Side-chain replacements in a nanobody against a Bacillus DUF3775 protein

The target is a DUF3775 domain-containing protein from Bacillus, possibly just one domain of it.

Target sequence: MLGEMNVILKGVIKLARDRRLFYEQLDKGDSGSSPQDIIDFSKSPEGQELAKKEELLENYLKELDFDTVKNIQTIMYLGRDKDYNKEDTPEEIYRKEREYFDSQGWNSQDIEINKIVEKAPLDKYLEDGLEILKITTLK

The binder is a 116-residue nanobody with this starting sequence: QLQLVESGGGLVQAGGSMRLSCAASGTITIYLLGWHRQAPGKQRELVAKIIYEITSYDDSVKGRFTISRDNTKNTVYLQMNSLKVEDTAVYYCAALHLRIGGVLYWGQGTQVTVSS

A model of the two together, with the target as the first chain:
């Protein structure tokens, strides 16, 4: 179970990191842009590359079953919010966090995927969640 | 095809605060969202933009304005604090689809007037 999740999580983290690093380079100099500058950006090679990186991440997540998407989202929020009992074992931390989200209910798979895609910095949230759960992703 | 409707504008005294809302007809998750403004006789200019959770502001409003979004309500907001007379303008909500690009969708605008 963790072995297959490790491969999937490495994939999501890589795609999220590539997107973040690319976008962070582009955002640095853009202040006071006109409406036409924004449209021109979207048609530029740089804007098209950002669109491609977005598509790669979304398509990767769309190929996963819903239970796997729920696991990724649980790990993401664990890493972002860091709201857990430090006395719990990693297995108990994950179980309690997943049970909380299960009890709150899930929207459709597309909606839950969009919540993952929109997070920035997604790669850092996932890495922090894995660290809390003592899960090591190898290169 | 995305429809955007701004609200929350009006008259406010300098130093005051105001919150603008922009309701979208559909999901806004995959859009670059922004607020622009146009003062009389001036060109429309970007005030703030948000992509995912990353925000960016024009230098003239940094520290005073905050852009935010609520994806479950398909709504983007602009919180404007410490308003100045020079903030007087029609404020427009705008959206660019991140994957399609090429077209910026606009709302009808809402007037913000800051009196001294």
């Amino acid at each position: 179970m963790l072995g297959e999740m490790n491969v999937i999580l490495k994939g999501v983290i890589k795609l999220a990191r590539d997107r973040r690093l690319f976008y962070e380079q582009l955002d640095k100099g853009d202040s006071g842009s006109s409406p036409q500058d924004i449209i021109d950006f979207s048609k530029s090679p740089e804007g098209q590359e950002l669109a491609k990186k977005e598509e790669l991440l979304e398509n990767y997540l769309k190929e996963l079953d819903f239970d796997t998407v729920k696991n990724i989202q649980t790990i993401m929020y664990l890493g972002r919010d860091k709201d857990y009992n430090k006395e719990d074992t990693p297995e108990e931390i994950y179980r309690k966090e997943r049970e909380y989200f299960d009890s709150q209910g899930w929207n459709s798979q597309d909606i839950e995927i969009n919540k993952i895609v929109e997070k920035a910095p997604l790669d850092k949230y996932l890495e922090d969640g894995l660290e809390i759960l003592k899960i090591t992703t190898l290169k | 095809q995305l429809q955007l409707v701004e609200s929350g504008g009006g008259l406010v005294q300098a130093g005051g605060s105001m919150r603008l809302s922009c309701a979208a007809s559909g999901t806004i998750t995959i859009y670059l969202l922004g607020w622009h403004r146009q003062a009389p006789g001036k060109q429309r200019e970007l005030v703030a933009k948000i992509i995912y959770e990353i925000t960016s502001y024009d230098d003239s409003v940094k520290g005073r304005f905050t852009i935010s979004r609520d994806n479950t309500k398909n709504t983007v907001y602009l919180q404007m604090n410490s308003l100045k007379v020079e903030d007087t303008a029609v404020y427009y909500c705008a959206a660019l689809h991140l994957r399609i690009g090429g077209v910026l969708y606009w709302g009808q605008g809402t007037q913000v007037t800051v009196s001294s």

Numbering runs sequentially along each chain, without an antibody scheme. The site on the target is mostly helical. It includes R19 and Y23, a nonpolar patch of P35, I38 and I39 beside S42, the acidic E54, E55 and E58, and a stretch from N114 that runs into a loop at K119 and A120. All structures and outcomes here come from comparing computed models, and none is measured. Each design is made from, and judged against, the best design so far.

Does L104→W in the binder's CDR3 raise binding? It doesn't; it is predicted to lower it. Leucine rests against the target's P35 and I39, whereas the tryptophan design cannot be placed reliably on the target. The larger side chain may not fit this patch.

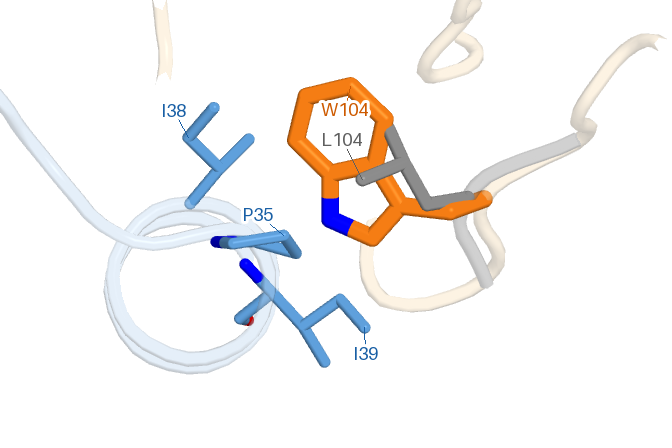
L104→W overlaid on the earlier pose near target P35, I38 and I39, with the old side chain gray, the new one orange and target residues blue. Here and below, any dashes link polar atoms that lie close in one sampled model; the text follows the consensus of the predictions, so the two can differ.

Do E53→Q and I54→H in CDR2 favor binding or disfavor it? They disfavor it, by prediction. Binder E53 forms a salt bridge with target K119, and binder I54 lies against target Y23 and A120. With both replaced, the binding arrangement becomes uncertain. Losing the charge, the nonpolar contact or both could be responsible.

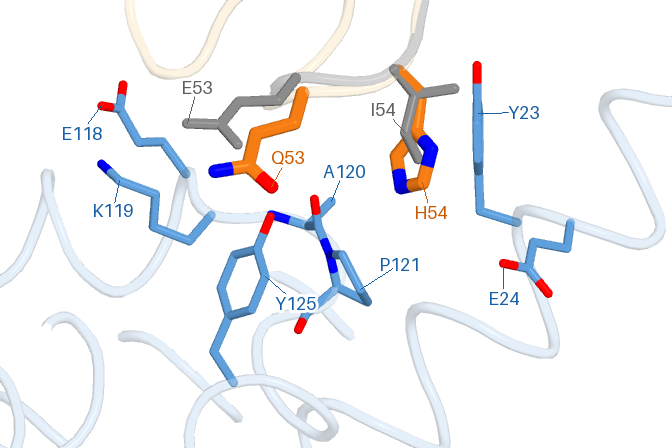
E53→Q and I54→H overlaid on the earlier pose near target Y23, K119 and A120.

Would Y52→Q in CDR2 with G102→Y in CDR3 help or hurt the interaction? Hurt, the prediction says. Binder Y52 touches the target's R19, V117 and E118 and hydrogen-bonds to its E54, while the backbone of binder G102 bonds to target S42. The new design has no dependable modeled position, and the two effects cannot be separated here.

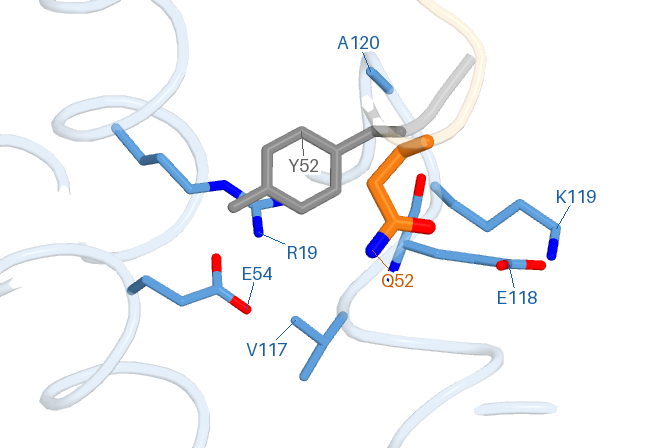
Y52→Q overlaid on the earlier pose near target R19, E54, V117 and E118.

What's the binding verdict on G102→Y alone? Unfavorable: weaker predicted binding. This replacement is enough to leave the nanobody's placement in doubt. Glycine has no side chain and bends easily, which may let the loop approach target S42 closely enough for its backbone hydrogen bond. The starting design remains the best so far.

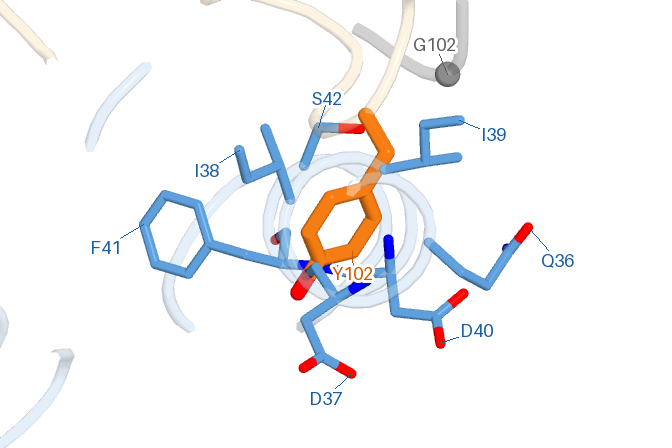
G102→Y overlaid on the earlier pose near target I38, I39 and S42.

Do Y52→F and Y57→M, both in CDR2, raise binding? They do in the model, and both are carried forward. Without its hydroxyl, binder residue 52 gives up the hydrogen bond to target E54 and sits against target R19, Y23 and A120, plausibly good neighbors for a nonpolar ring. Binder residue 57 makes no lasting contact before or after, though its contribution cannot be excluded.

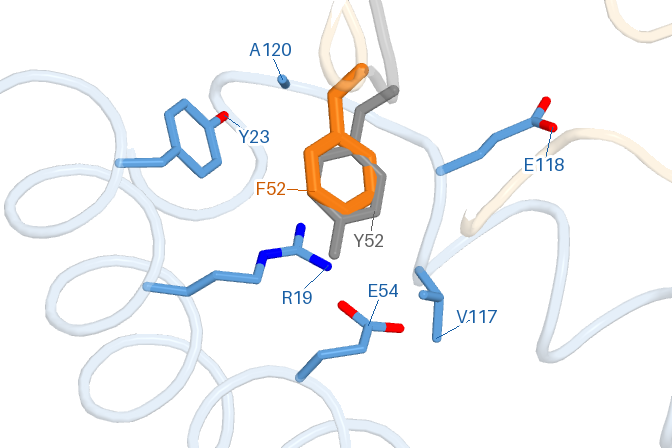
Y52→F among target R19, Y23, E54 and A120.

Do L32→F in CDR1 and L96→W in CDR3 favor binding or disfavor it? They are predicted to disfavor it strongly. Both leucines touch target I38, and binder L96 also meets target S42. With the aromatic pair, no trustworthy complex emerges. Crowding is a reasonable guess, though either ring could cause it.

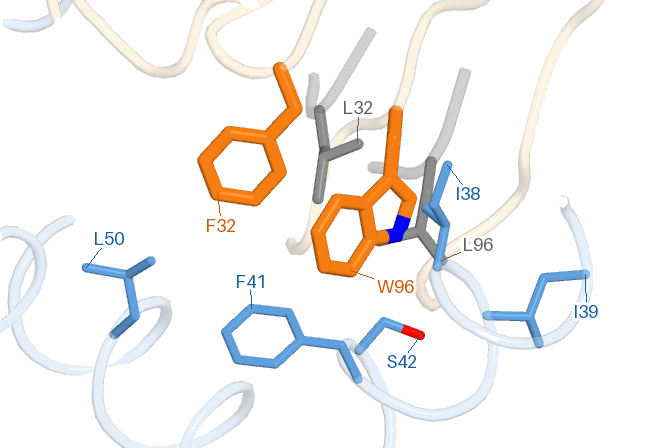
L32→F and L96→W near target I38, F41 and S42.

Would F52→W in CDR2 help or hurt? It helps predicted binding greatly and joins the best design so far. Tryptophan keeps the contacts with target R19 and Y23 and reaches E118 in place of A120. Elsewhere, binder I51 meets target Y23, and binder K49 regains a salt bridge with target D30. The broader ring probably fills this part of the site more completely.

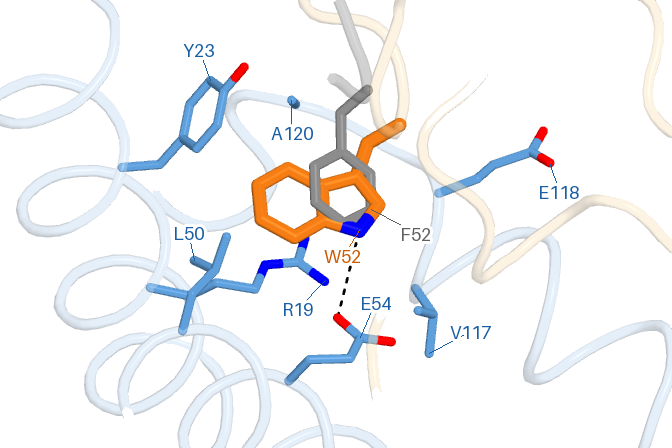
F52→W among target R19, Y23, E118 and A120.

What's the verdict on I51→L, next door in CDR2? Favorable: stronger computed binding, so leucine stays. Either side chain touches target Y23, but now binder I30 reaches target E54, and binder L98 reaches target L50 and E54. Moving the side chain's branch away from the backbone may let the neighboring loops settle closer.

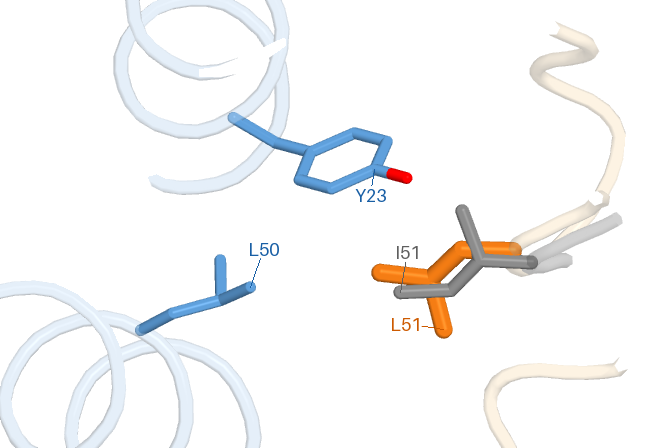
I51→L beside target Y23 and L50.

Does H97→S in CDR3 raise binding? No, predicted binding falls. Neither residue has a steady contact with the target. Other contacts shift both ways: binder W52 gains target R20, for example, while binder K49 loses its salt bridge with target D30. Histidine may support the loop's shape, but the contacts give no clear explanation.

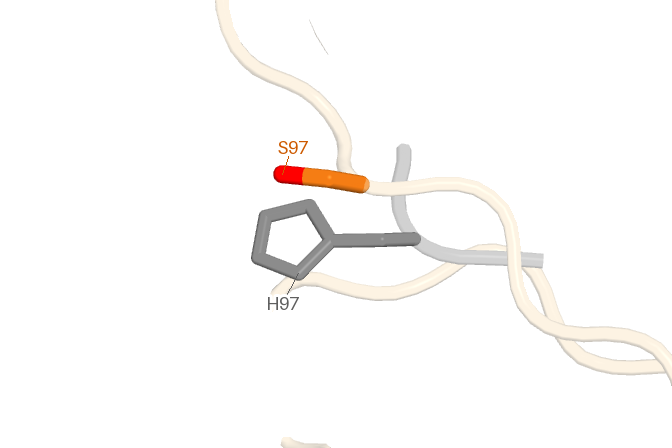
H97→S, with no target residue near enough to be drawn.

Do I30→H in CDR1 and G101→P in CDR3 favor binding or disfavor it? They favor it in the model, and both are kept. Isoleucine simply touches target E54, whereas histidine hydrogen-bonds to both E54 and E58. Glycine only grazes target S42, whereas proline rests on S42 and K43. A hydrogen-bond donor suits acidic neighbors and proline can stiffen a loop, so either replacement could account for the gain.

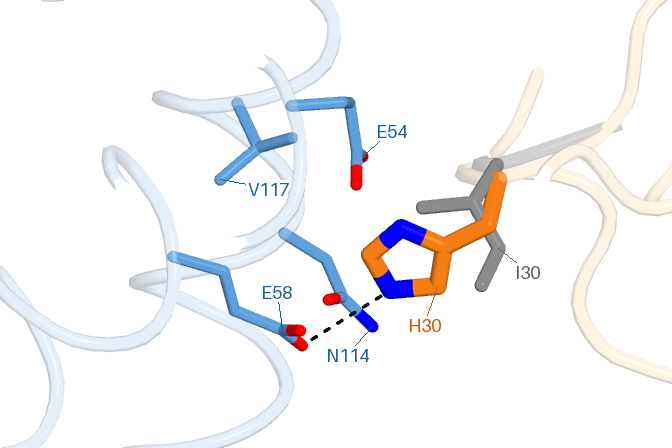
I30→H near target E54, E58, N114 and V117.

Would L98→Y in CDR3 help or hurt the interaction? Hurt, and by a large predicted margin. Tyrosine keeps leucine's contacts with target A51 and E54 and adds a hydrogen bond to E54. However, binder H30 loses its hold on that same glutamate, and binder T29 leaves target V117. The new bond seems to come at the expense of a better arrangement.

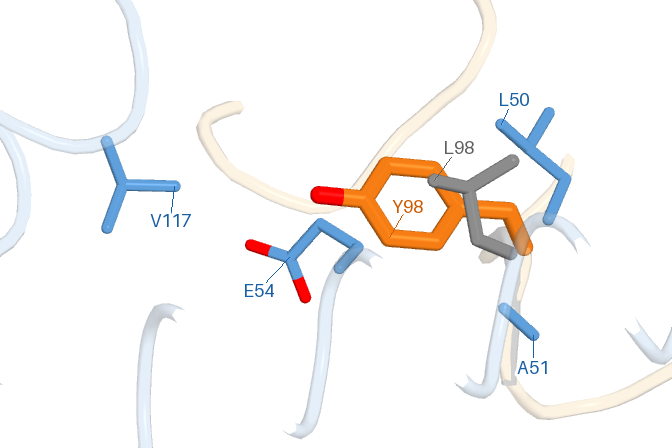
L98→Y near target L50, A51 and E54.

What's the binding verdict on L51→I, which returns isoleucine to CDR2? Unfavorable: binding is expected to weaken. The contact with target Y23 survives, but binder E53 loses its hydrogen bond to the target's A120 backbone and sits near the like-charged target E118. Binder S56 also loses its bond to target D27. Again, leucine's advantage appears to lie in how it positions other residues.

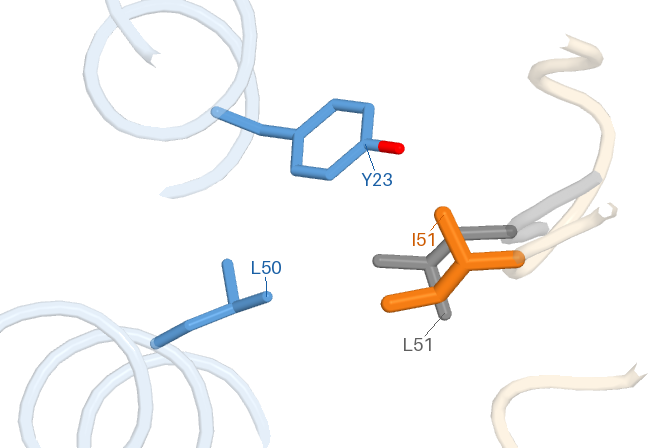
L51→I beside target Y23 and L50.

Do T29→P and L32→Y in CDR1 raise binding? They don't; they lower it sharply in the prediction. Threonine touches target N114 and V117, and proline keeps only N114. Binder residue 32 just brushes target Y23 either way. The hydrogen bonds from binder E53 and S56 to target A120 and D27 disappear, suggesting that one or both replacements disturb CDR2 as well.

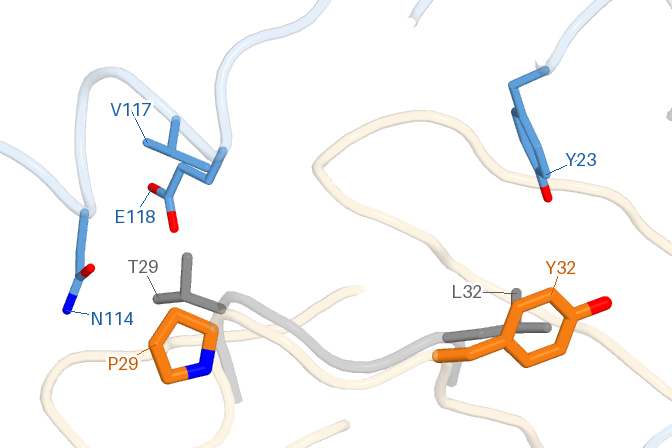
T29→P and L32→Y with target Y23, N114 and V117.

Do R99→E and G102→V in CDR3 favor binding or disfavor it? They disfavor it, as modeled. Arginine forms salt bridges with target E54 and E58, and glutamate puts a negative charge beside them, although it gains a hydrogen bond to the target's E55 backbone. Valine loses glycine's backbone bond to target S42. Both the repulsion and the lost bond are plausible costs.

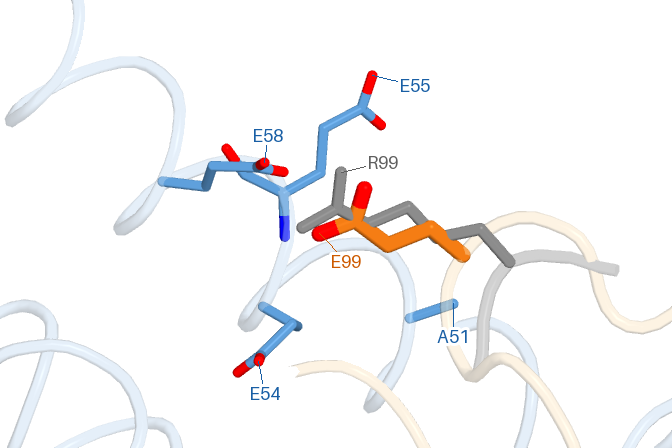
R99→E near target E54, E55 and E58.

Would H30→Y in CDR1 with G102→F in CDR3 help or hurt? The pair is predicted to hurt. Tyrosine hydrogen-bonds to target E58 and N114 but lacks histidine's bond to E54. Phenylalanine touches target S42 without glycine's backbone bond, and binder R99 loses its salt bridge with target E54. This fits a preference for glycine at 102, but leaves tyrosine's own effect unknown.

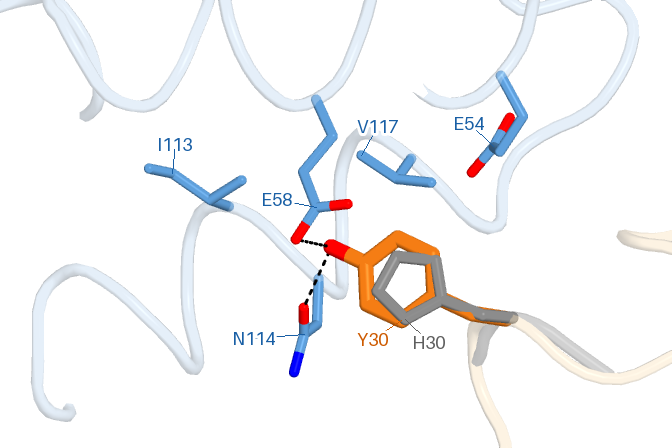
H30→Y near target E54, E58, N114 and V117.

What's the verdict on W52→L and I54→V in CDR2? Very unfavorable: much weaker predicted binding. In the best design so far, tryptophan spans target R19, Y23, L50, E54, E118 and A120, of which leucine retains only R19. Valine keeps isoleucine's contact with target Y23 but loses A120. Together, the smaller side chains probably leave this region underfilled.

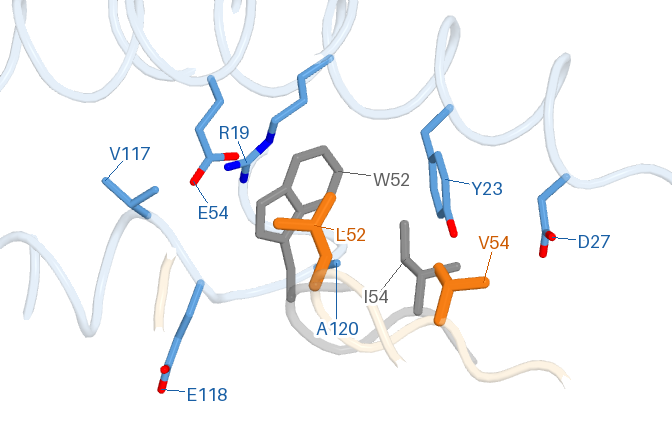
W52→L and I54→V among target R19, Y23, E118 and A120.

Does E53→L in CDR2 raise binding? It doesn't; computed binding drops. Glutamate lies against target K119 and A120 and accepts a hydrogen bond from the A120 backbone. Leucine's side chain cannot make that bond and only skims target E118 and A120, which suggests that this loop calls for a polar partner.

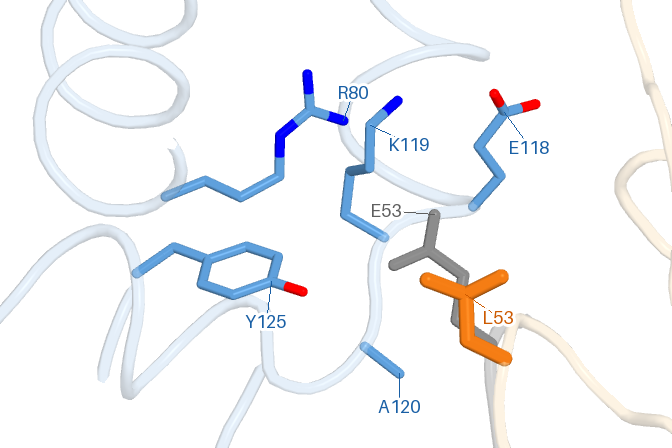
E53→L near target E118, K119 and A120.

Does P101→Q in CDR3 favor binding or disfavor it? Neither, it seems: predicted binding is about the same, and proline stays. Glutamine keeps the contacts with target S42 and K43 and adds Q48, while binder D59 gains a hydrogen bond to target S31. Proline's rigidity therefore looks dispensable, and extra contacts need not bring a benefit.

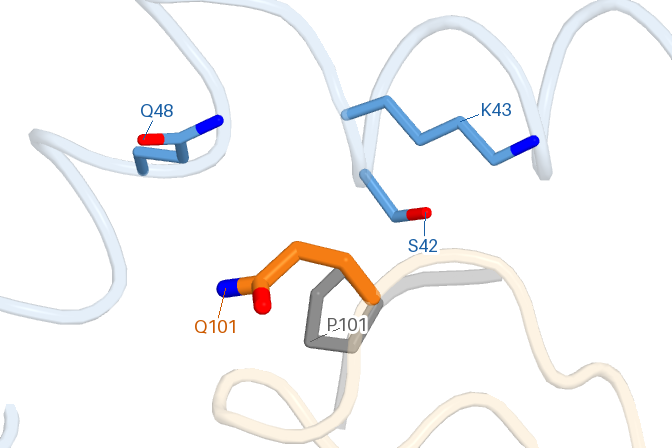
P101→Q beside target S42, K43 and Q48.

The best design overall carries I30→H, I51→L, Y52→W, Y57→M and G101→P. Its interface is modeled with confidence, and it is predicted to bind far better than the start.

Final sequence: QLQLVESGGGLVQAGGSMRLSCAASGTITHYLLGWHRQAPGKQRELVAKILWEITSMDDSVKGRFTISRDNTKNTVYLQMNSLKVEDTAVYYCAALHLRIPGVLYWGQGTQVTVSS

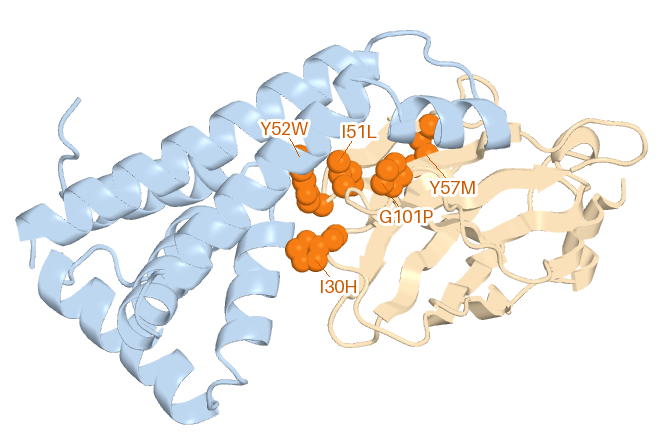
The whole final complex, with the target pale blue, the binder pale orange and side chains that differ from the start as orange spheres.

The predictions favor a binder with a broad aromatic side chain at 52, best of all tryptophan, against the target's R19, Y23 and E118. Beside it, they prefer leucine to isoleucine at binder position 51, and glutamate at 53 for the target's K119 and A120 loop. Binder I54 adds nonpolar contact with target Y23 and A120.

Facing the target's acidic E54 and E58, the favored design offers a hydrogen-bond donor and a positive charge, H30 and R99, with nonpolar L98 alongside. It keeps G102 for the backbone bond to target S42, and L104 for the target's P35, I38 and I39 patch. Proline and glutamine serve about equally at binder position 101. The evidence for binder H30, I54 and R99 comes only from paired replacements, and M57 has no demonstrated role.

In the binder, the predictions argue against bulky rings at 98, 102 and 104, leucine at 53, and serine in place of H97, even though that histidine has no steady target contact. Paired replacements also caution against shrinking 52 and 54, enlarging 32 and 96, combining proline at 29 with tyrosine at 32, and bringing a negative charge up to the target's acidic helix.